Mutating a nanobody against citrate lyase acyl carrier protein

Target, bacterial citrate lyase acyl carrier protein: MEIIKDALAGTLESSDVMVRIGPCDEPGIHLELESLVKQQFGNAIERVARETLAKLGVERAHVVIDDKGALECVLRARVQAAVMRAAEQTEIQWGAI

Starting nanobody and first parent, numbered sequentially: QVQLQESGGGLVQAGGSLRLSCAVSGSTSSPYYMGWYRQAPGKQREFVASIDIRGRTRYRDSVKGRFTISRDNAKNTVYLQMNSLKPEDTAVYYCNAHIYSESSPDGWEDYWGQGTQVTVSS

Predicted starting complex, target first:
């Protein structure tokens, strides 16, 4: 999926996460993370976000994550919602399998 | 009703400067994210710059160092200071804001201004 505009999903409330995704001129996922638990869980948060983006076929984006202690399933859902909005999808899709 | 009003566009010589403004009215919440996009004739709309509620900024590579985005939360206004303008900066510039709404099913509403023309002559 191609990221063509900035989009947001989630909130800054306790146990939630705000995910912002925008277009990027350079290849790859350029991720910035803020988290209440960054020192302890930051690597896991980043890994889940990058895995989710890879499954969605996002090859270039600028991503900002503001985590307030979200569960991993919440993080995945917010990343997916942000991608769908930012791709203006886009609907398209389900073309595969 | 939320409205975005751009201003500050115009005709300028290459190497000159312009300052764009975008005022948000009709919102009970401050925007979490505001940005500028531009569209030249015959081209797709492209990202220019953005600023989030924490003041974190991002720029398209071709404008980095020449353009500066800022916001005034008291006025719900975002600015784009454009220095060292080049003919390739000629476009209609659009303001964009993402505002949280409790009445929205997905929590976010995406708003666009009508655009302001920037023309840079050589």

All structures and outcomes here come from computation, not experiment.

Problem: Nanobody Tyr32 packs on target Leu8 and Met18, and Asp52 forms a salt bridge with target Arg20. Is the Y32W/D52Y mutant predicted to bind better or worse than the parent?

Solution: About the same, so the parent stays. Trp32 covers target Leu12 and Met18, while Tyr52 packs on Arg20 without pairing charges. Gains and losses may cancel.

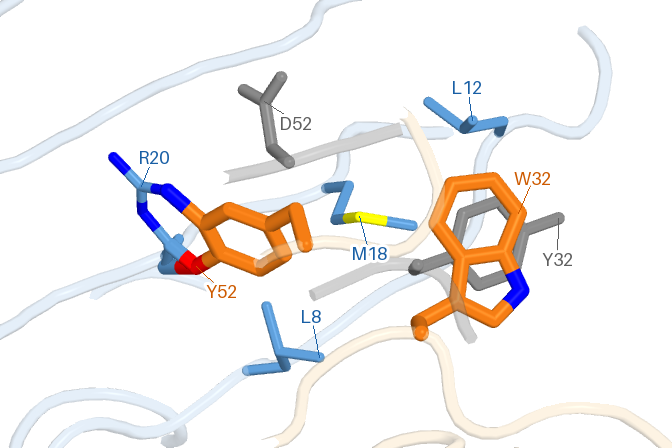
Y32W and D52Y near target Leu8, Leu12, Met18 and Arg20, with old side chains gray, new ones orange and target residues blue. Dashes in these pictures mark polar contacts in a single prediction; the text follows the consensus of the predictions, so the two can differ.

Problem: Thr57 has no steady partner. Arg58 pairs with target Asp6 and hydrogen-bonds to His62 and the Pro23 backbone. Does T57K/R58Y retain less predicted affinity?

Solution: No, about as much, and the parent stays. Lys57 remains free. Tyr58 packs on target Arg20, Glu32, His62 and Val64 and hydrogen-bonds to Glu32, perhaps compensating for arginine's lost bonds.

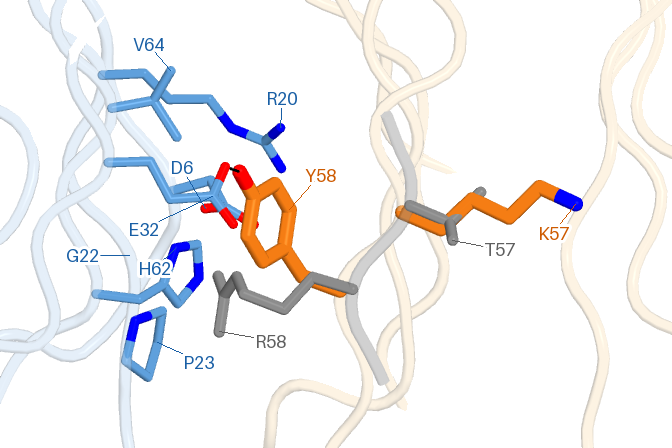
R58Y and T57K with target Asp6, Arg20, Glu32 and His62.

Problem: Suppose Y32K and R58K replaced the ring on target Leu8 and Met18 and the arginine linking Asp6, Pro23 and His62. Would predicted binding be poorer?

Solution: Yes, and no reliable pose emerges. Lysine offers neither a ring's broad face nor arginine's spread of hydrogen bonds, but either mutation could be responsible.

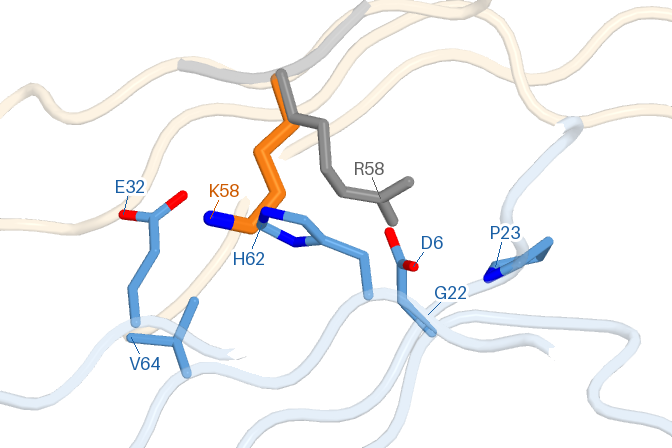
R58K, overlaid on the parent's pose, with target Asp6, Pro23 and His62.

Problem: In the CDR3 loop, Tyr100 has no steady partner, while Trp108 covers target Leu8, Ala9 and Met18 and bonds to the Gly10 backbone. Does Y100L/W108V bind better or worse?

Solution: Better, by prediction, and it becomes the parent. Val108 keeps target Leu8 and Met18, which Leu100 also grazes. Pro105, Asp106 and Asp110 gain bonds to target Arg78, Gly10 and Arg85, respectively, though Arg60 loses target Asp25. The smaller pair may let the loop settle closer.

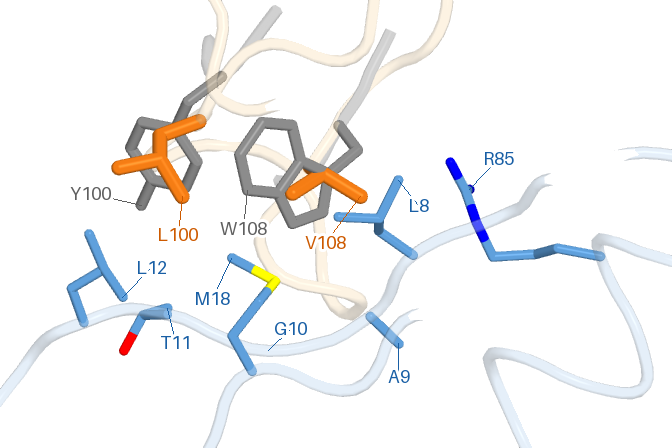
W108V and Y100L with target Leu8, Gly10, Met18 and Arg85.

Problem: Arg54 pairs with target Asp66, near Lys68. Asp106 pairs with target Arg85 and bonds backbone to backbone with Gly10. Does R54D/D106F retain less affinity?

Solution: Yes, far less is predicted, and the pose is uncertain. Both salt bridges become impossible, and Asp54 might repel target Asp66, but the effects cannot be separated.

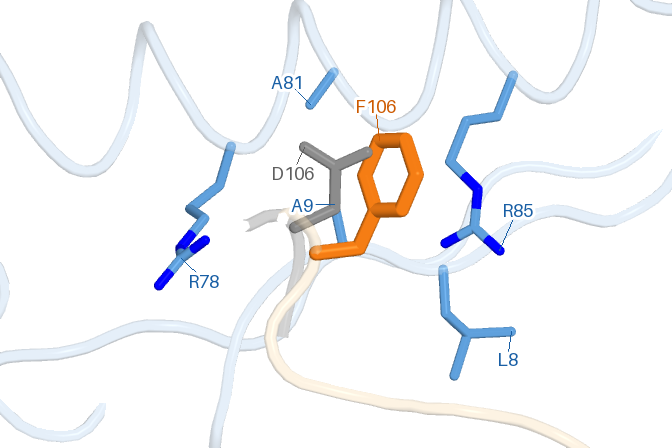
D106F with target Arg78, Ala81 and Arg85.

Problem: Ser50 brushes target Asp6 and Arg20, while Arg58 holds Asp6, Pro23 and His62. With S50Y/R58K, would this be a poorer binder?

Solution: Yes, a much poorer one in the model, with no dependable placement. Tyrosine may crowd the site. R58K has now featured in two setbacks, though never alone.

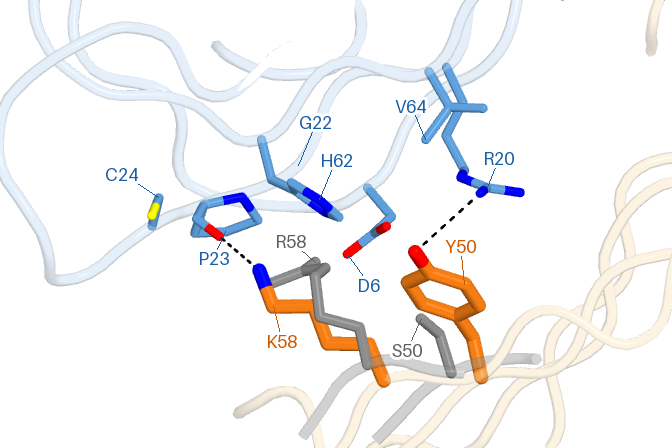
R58K and S50Y with target Asp6, Arg20, Pro23 and His62.

Problem: Glu109 only skims target Arg85. Does E109Y improve or reduce binding?

Solution: Predicted binding drops. Tyr109 finds no lasting partner, and neighboring Asp110 loses its salt bridge to target Arg85. Negative charge here may help hold the loop near that arginine.

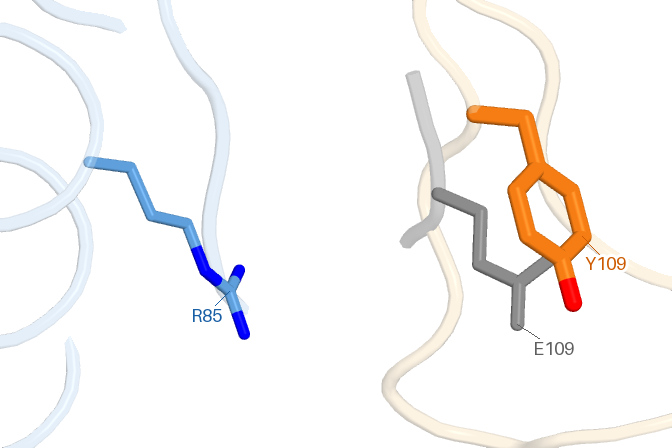
E109Y with target Arg85.

Problem: Gly107 lightly touches target Gly10, Thr11 and Arg78. Does G107Y retain less affinity?

Solution: Yes, far less is expected, and the complex cannot be placed with confidence. The loop probably needs glycine's small size or backbone freedom.

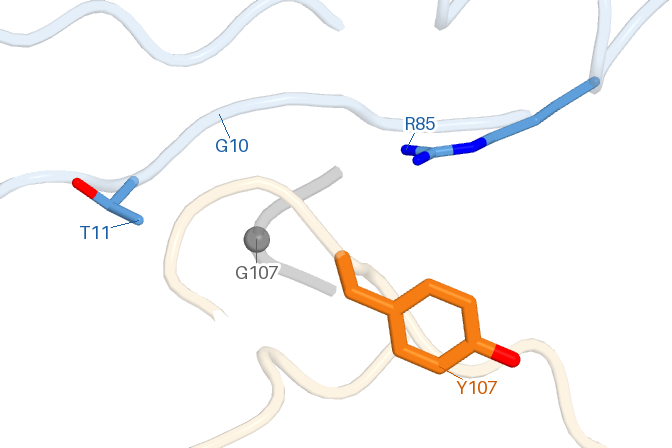
G107Y with target Gly10, Thr11 and Arg85.

Problem: Tyr33, in CDR1, hydrogen-bonds to target Asp6 and packs on Asp6, Leu8 and Arg20. Would Y33L make a poorer binder?

Solution: No, a far better one by prediction, and it becomes the parent. Leu33 keeps the packing without the hydrogen bond. Ser50 gains target Arg20, Phe47 gains Pro23, and Arg58 bonds to His62 while releasing Asp6. The compact side chain apparently lets its neighbors seat better.

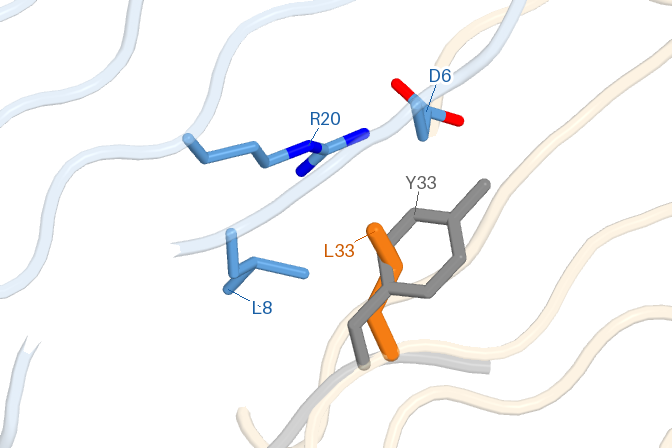
Y33L with target Asp6, Leu8 and Arg20.

Problem: Val108 packs on target Leu8 and Met18, and its backbone bonds to Arg85. Does V108I bind better or worse?

Solution: Far worse, as modelled. Ile108 keeps only target Met18, and the loop's backbone bonds to Arg85 and Arg78 disappear. Since the larger tryptophan reached Leu8 earlier, shape may matter more than size.

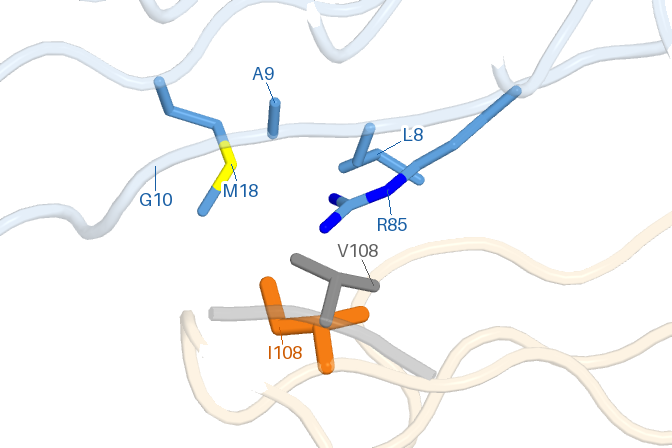
V108I with target Leu8, Met18 and Arg85.

Problem: Leu33 rests on target Asp6, Leu8 and Arg20, and Arg54 pairs with target Glu34 and Asp66. Does L33Y/R54N retain less affinity?

Solution: Yes, far less is predicted. Tyr33 regains its bond to target Asp6, but the contacts that arrived with leucine vanish, and Asn54 has no steady partner. The reversal fits a preference for Leu33, though R54N may contribute.

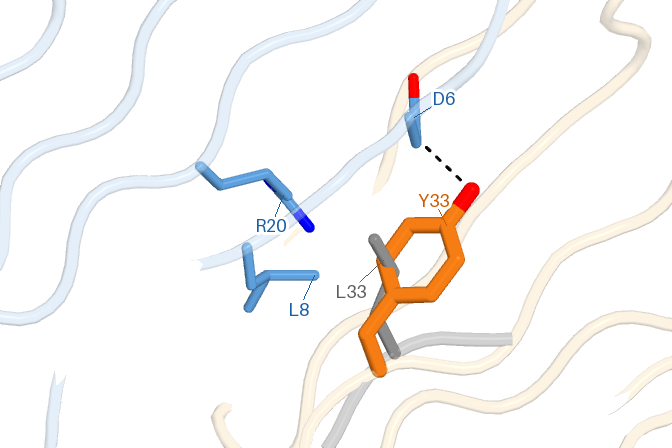
L33Y with target Asp6, Leu8 and Arg20.

Problem: Leu100 grazes target Met18, and Asp110 bridges target Lys5 and Arg85. Suppose L100W and D110W were present. Would binding suffer?

Solution: Yes, greatly in the prediction, which settles on no trustworthy pose. Lost charge pairing is a plausible cause, as is the bulk of either tryptophan.

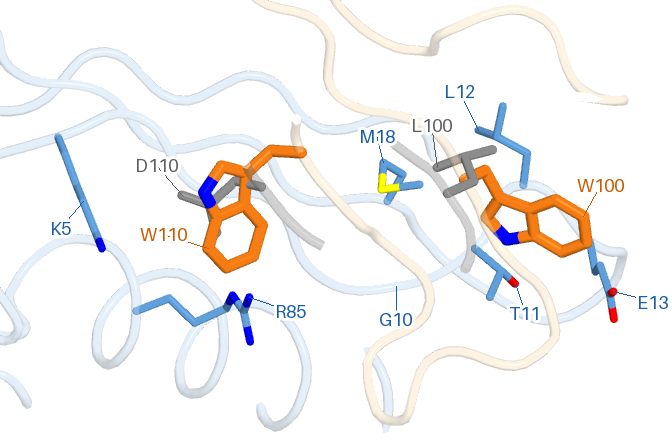
D110W and L100W with target Lys5, Met18 and Arg85.

Problem: Tyr32 lies on target Leu8, Leu12 and Met18, while Glu102 has no steady partner. Does Y32R/E102R bind better or worse?

Solution: Predicted binding improves, and this mutant becomes the parent. Arg32 only brushes target Leu8 and Leu12, and Arg102 stays free, so the contacts do not explain the gain.

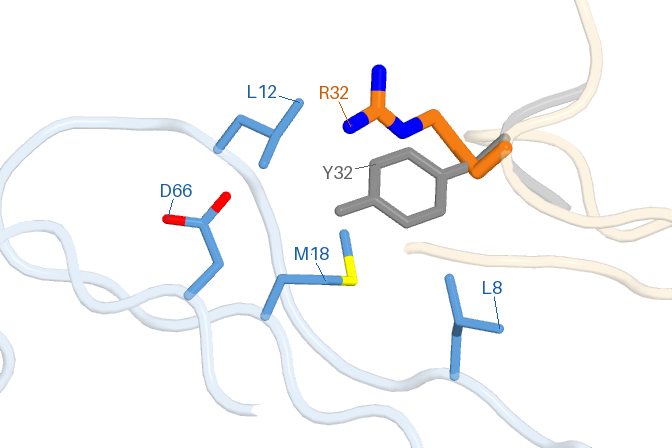
Y32R with target Leu8, Leu12, Met18 and Asp66.

Problem: Asp110 still pairs with target Lys5 and Arg85. Does D110Y retain less affinity?

Solution: Yes, far less by computation, with no convincing pose. This lone mutation suggests that the site between these positive residues needs a small acidic side chain.

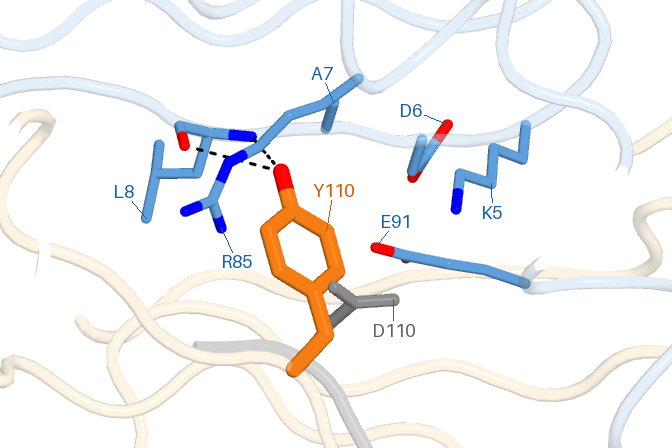
D110Y with target Lys5 and Arg85.

Problem: Leu33 packs on target Asp6, Leu8 and Arg20, and Leu100 skims target Leu12 and Met18. Would L33K/L100V be a poorer binder?

Solution: Yes, it is predicted to be much poorer, and its placement is unclear. Lysine may sit badly between target Leu8 and positive Arg20, although L100V could share the blame.

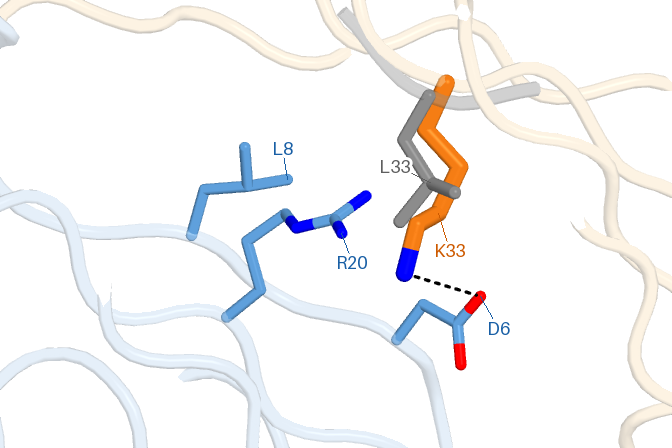
L33K with target Asp6, Leu8 and Arg20.

Problem: His98 packs on target Asp6 and Leu8, and Ser104 has no lasting contact. Does H98L/S104A bind better or worse?

Solution: Neither, by prediction, so the parent stays. Leu98 keeps that packing and adds target Ala7, Ala104 remains free, and Pro105 loses target Arg78. Position 98 seems not to require histidine.

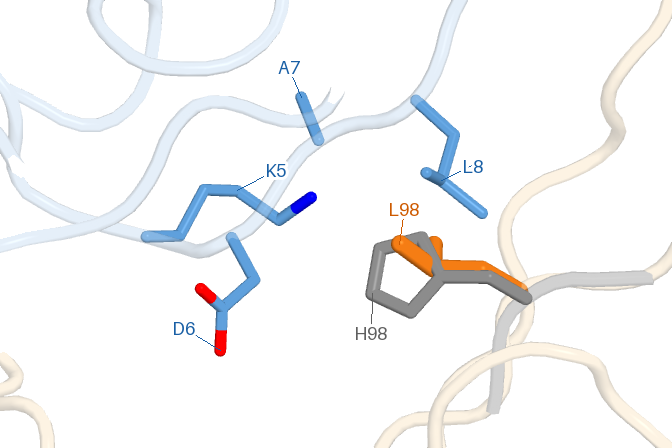
H98L with target Asp6, Ala7 and Leu8.

Problem: Ser50 hydrogen-bonds to target Arg20. Does S50N retain less affinity?

Solution: No, about the same is expected, and Ser50 stays. Asn50 bonds to target Asp6 as well as Arg20, but the added bond may only repay the cost of shedding water.

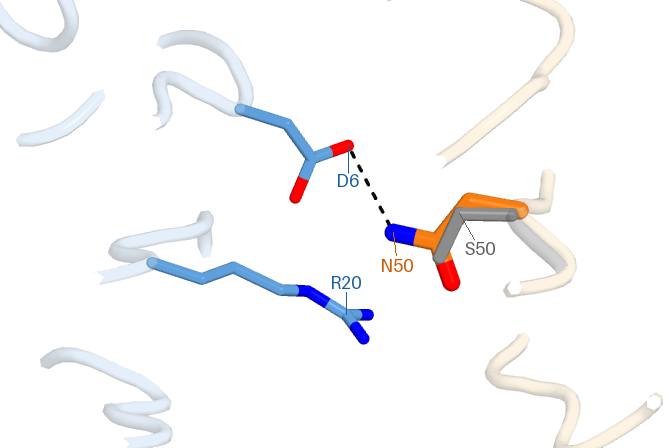
S50N with target Asp6 and Arg20.

Problem: Arg54 now lacks a steady partner, and His98 rests on target Asp6 and Leu8. Would R54M/H98Y be a poorer binder?

Solution: Yes, in the model. Met54 stays free, while Tyr98 bonds to target Lys5 and the Asp6 backbone and packs on Ala7, Leu8 and Arg85. Asp61 loses its hold on target Asp25, so the larger ring may shift the nanobody, though R54M cannot be excluded.

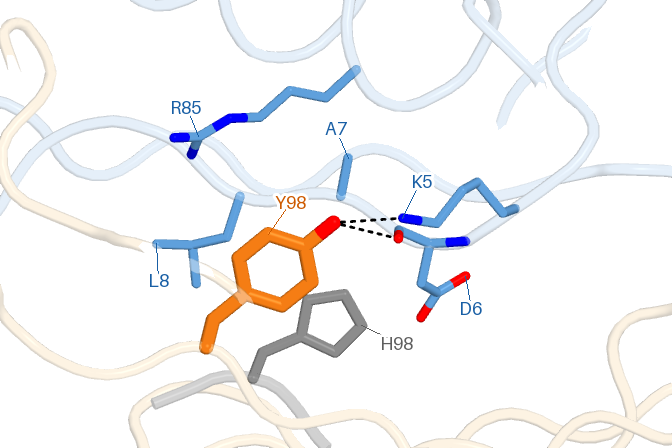
H98Y with target Lys5, Asp6, Leu8 and Arg85.

The best design carries Y32R, Y33L, Y100L, E102R and W108V. It is predicted to bind far better than the start, with a confidently modelled interface.

Final nanobody: QVQLQESGGGLVQAGGSLRLSCAVSGSTSSPRLMGWYRQAPGKQREFVASIDIRGRTRYRDSVKGRFTISRDNAKNTVYLQMNSLKPEDTAVYYCNAHILSRSSPDGVEDYWGQGTQVTVSS

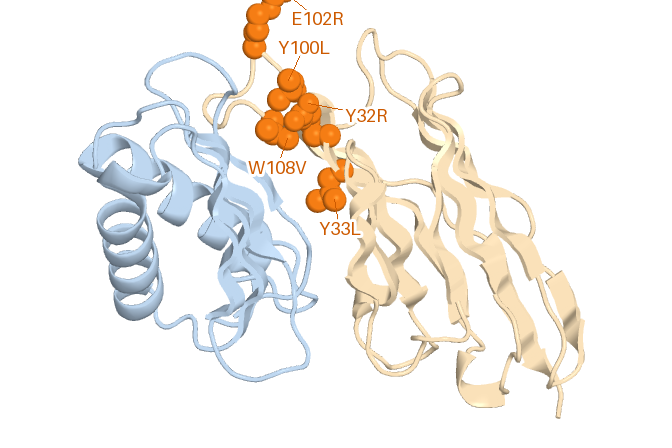
The final complex, with the target pale blue, the nanobody pale orange and the mutated side chains as orange spheres.

The predictions favor compact hydrophobic side chains around target Leu8: leucine at nanobody position 33, which also covers Asp6 and Arg20, and valine at 108, which reaches Met18. They also favor an acidic CDR3, with Asp110 between target Lys5 and Arg85, Asp106 on Arg85 and Glu109 nearby, together with glycine at 107.

Elsewhere in the modelled interface, Ser50 and Asp52 hold target Arg20, Arg56 pairs with target Glu32 and Glu34, and Arg58 bonds to target Pro23 and His62. Framework residues Tyr37, Phe47 and Asp61 meet target Lys5, Pro23 and Asp25, respectively. Asparagine at 50, tyrosine at 58 and leucine at 98 appear tolerated.

The predictions argue against tyrosine at 33, 107, 109 or 110 and isoleucine at 108, and less certainly against lysine at 33 or 58. On this target, they reward a close fit and matched charges more than added bulk or extra hydrogen bonds.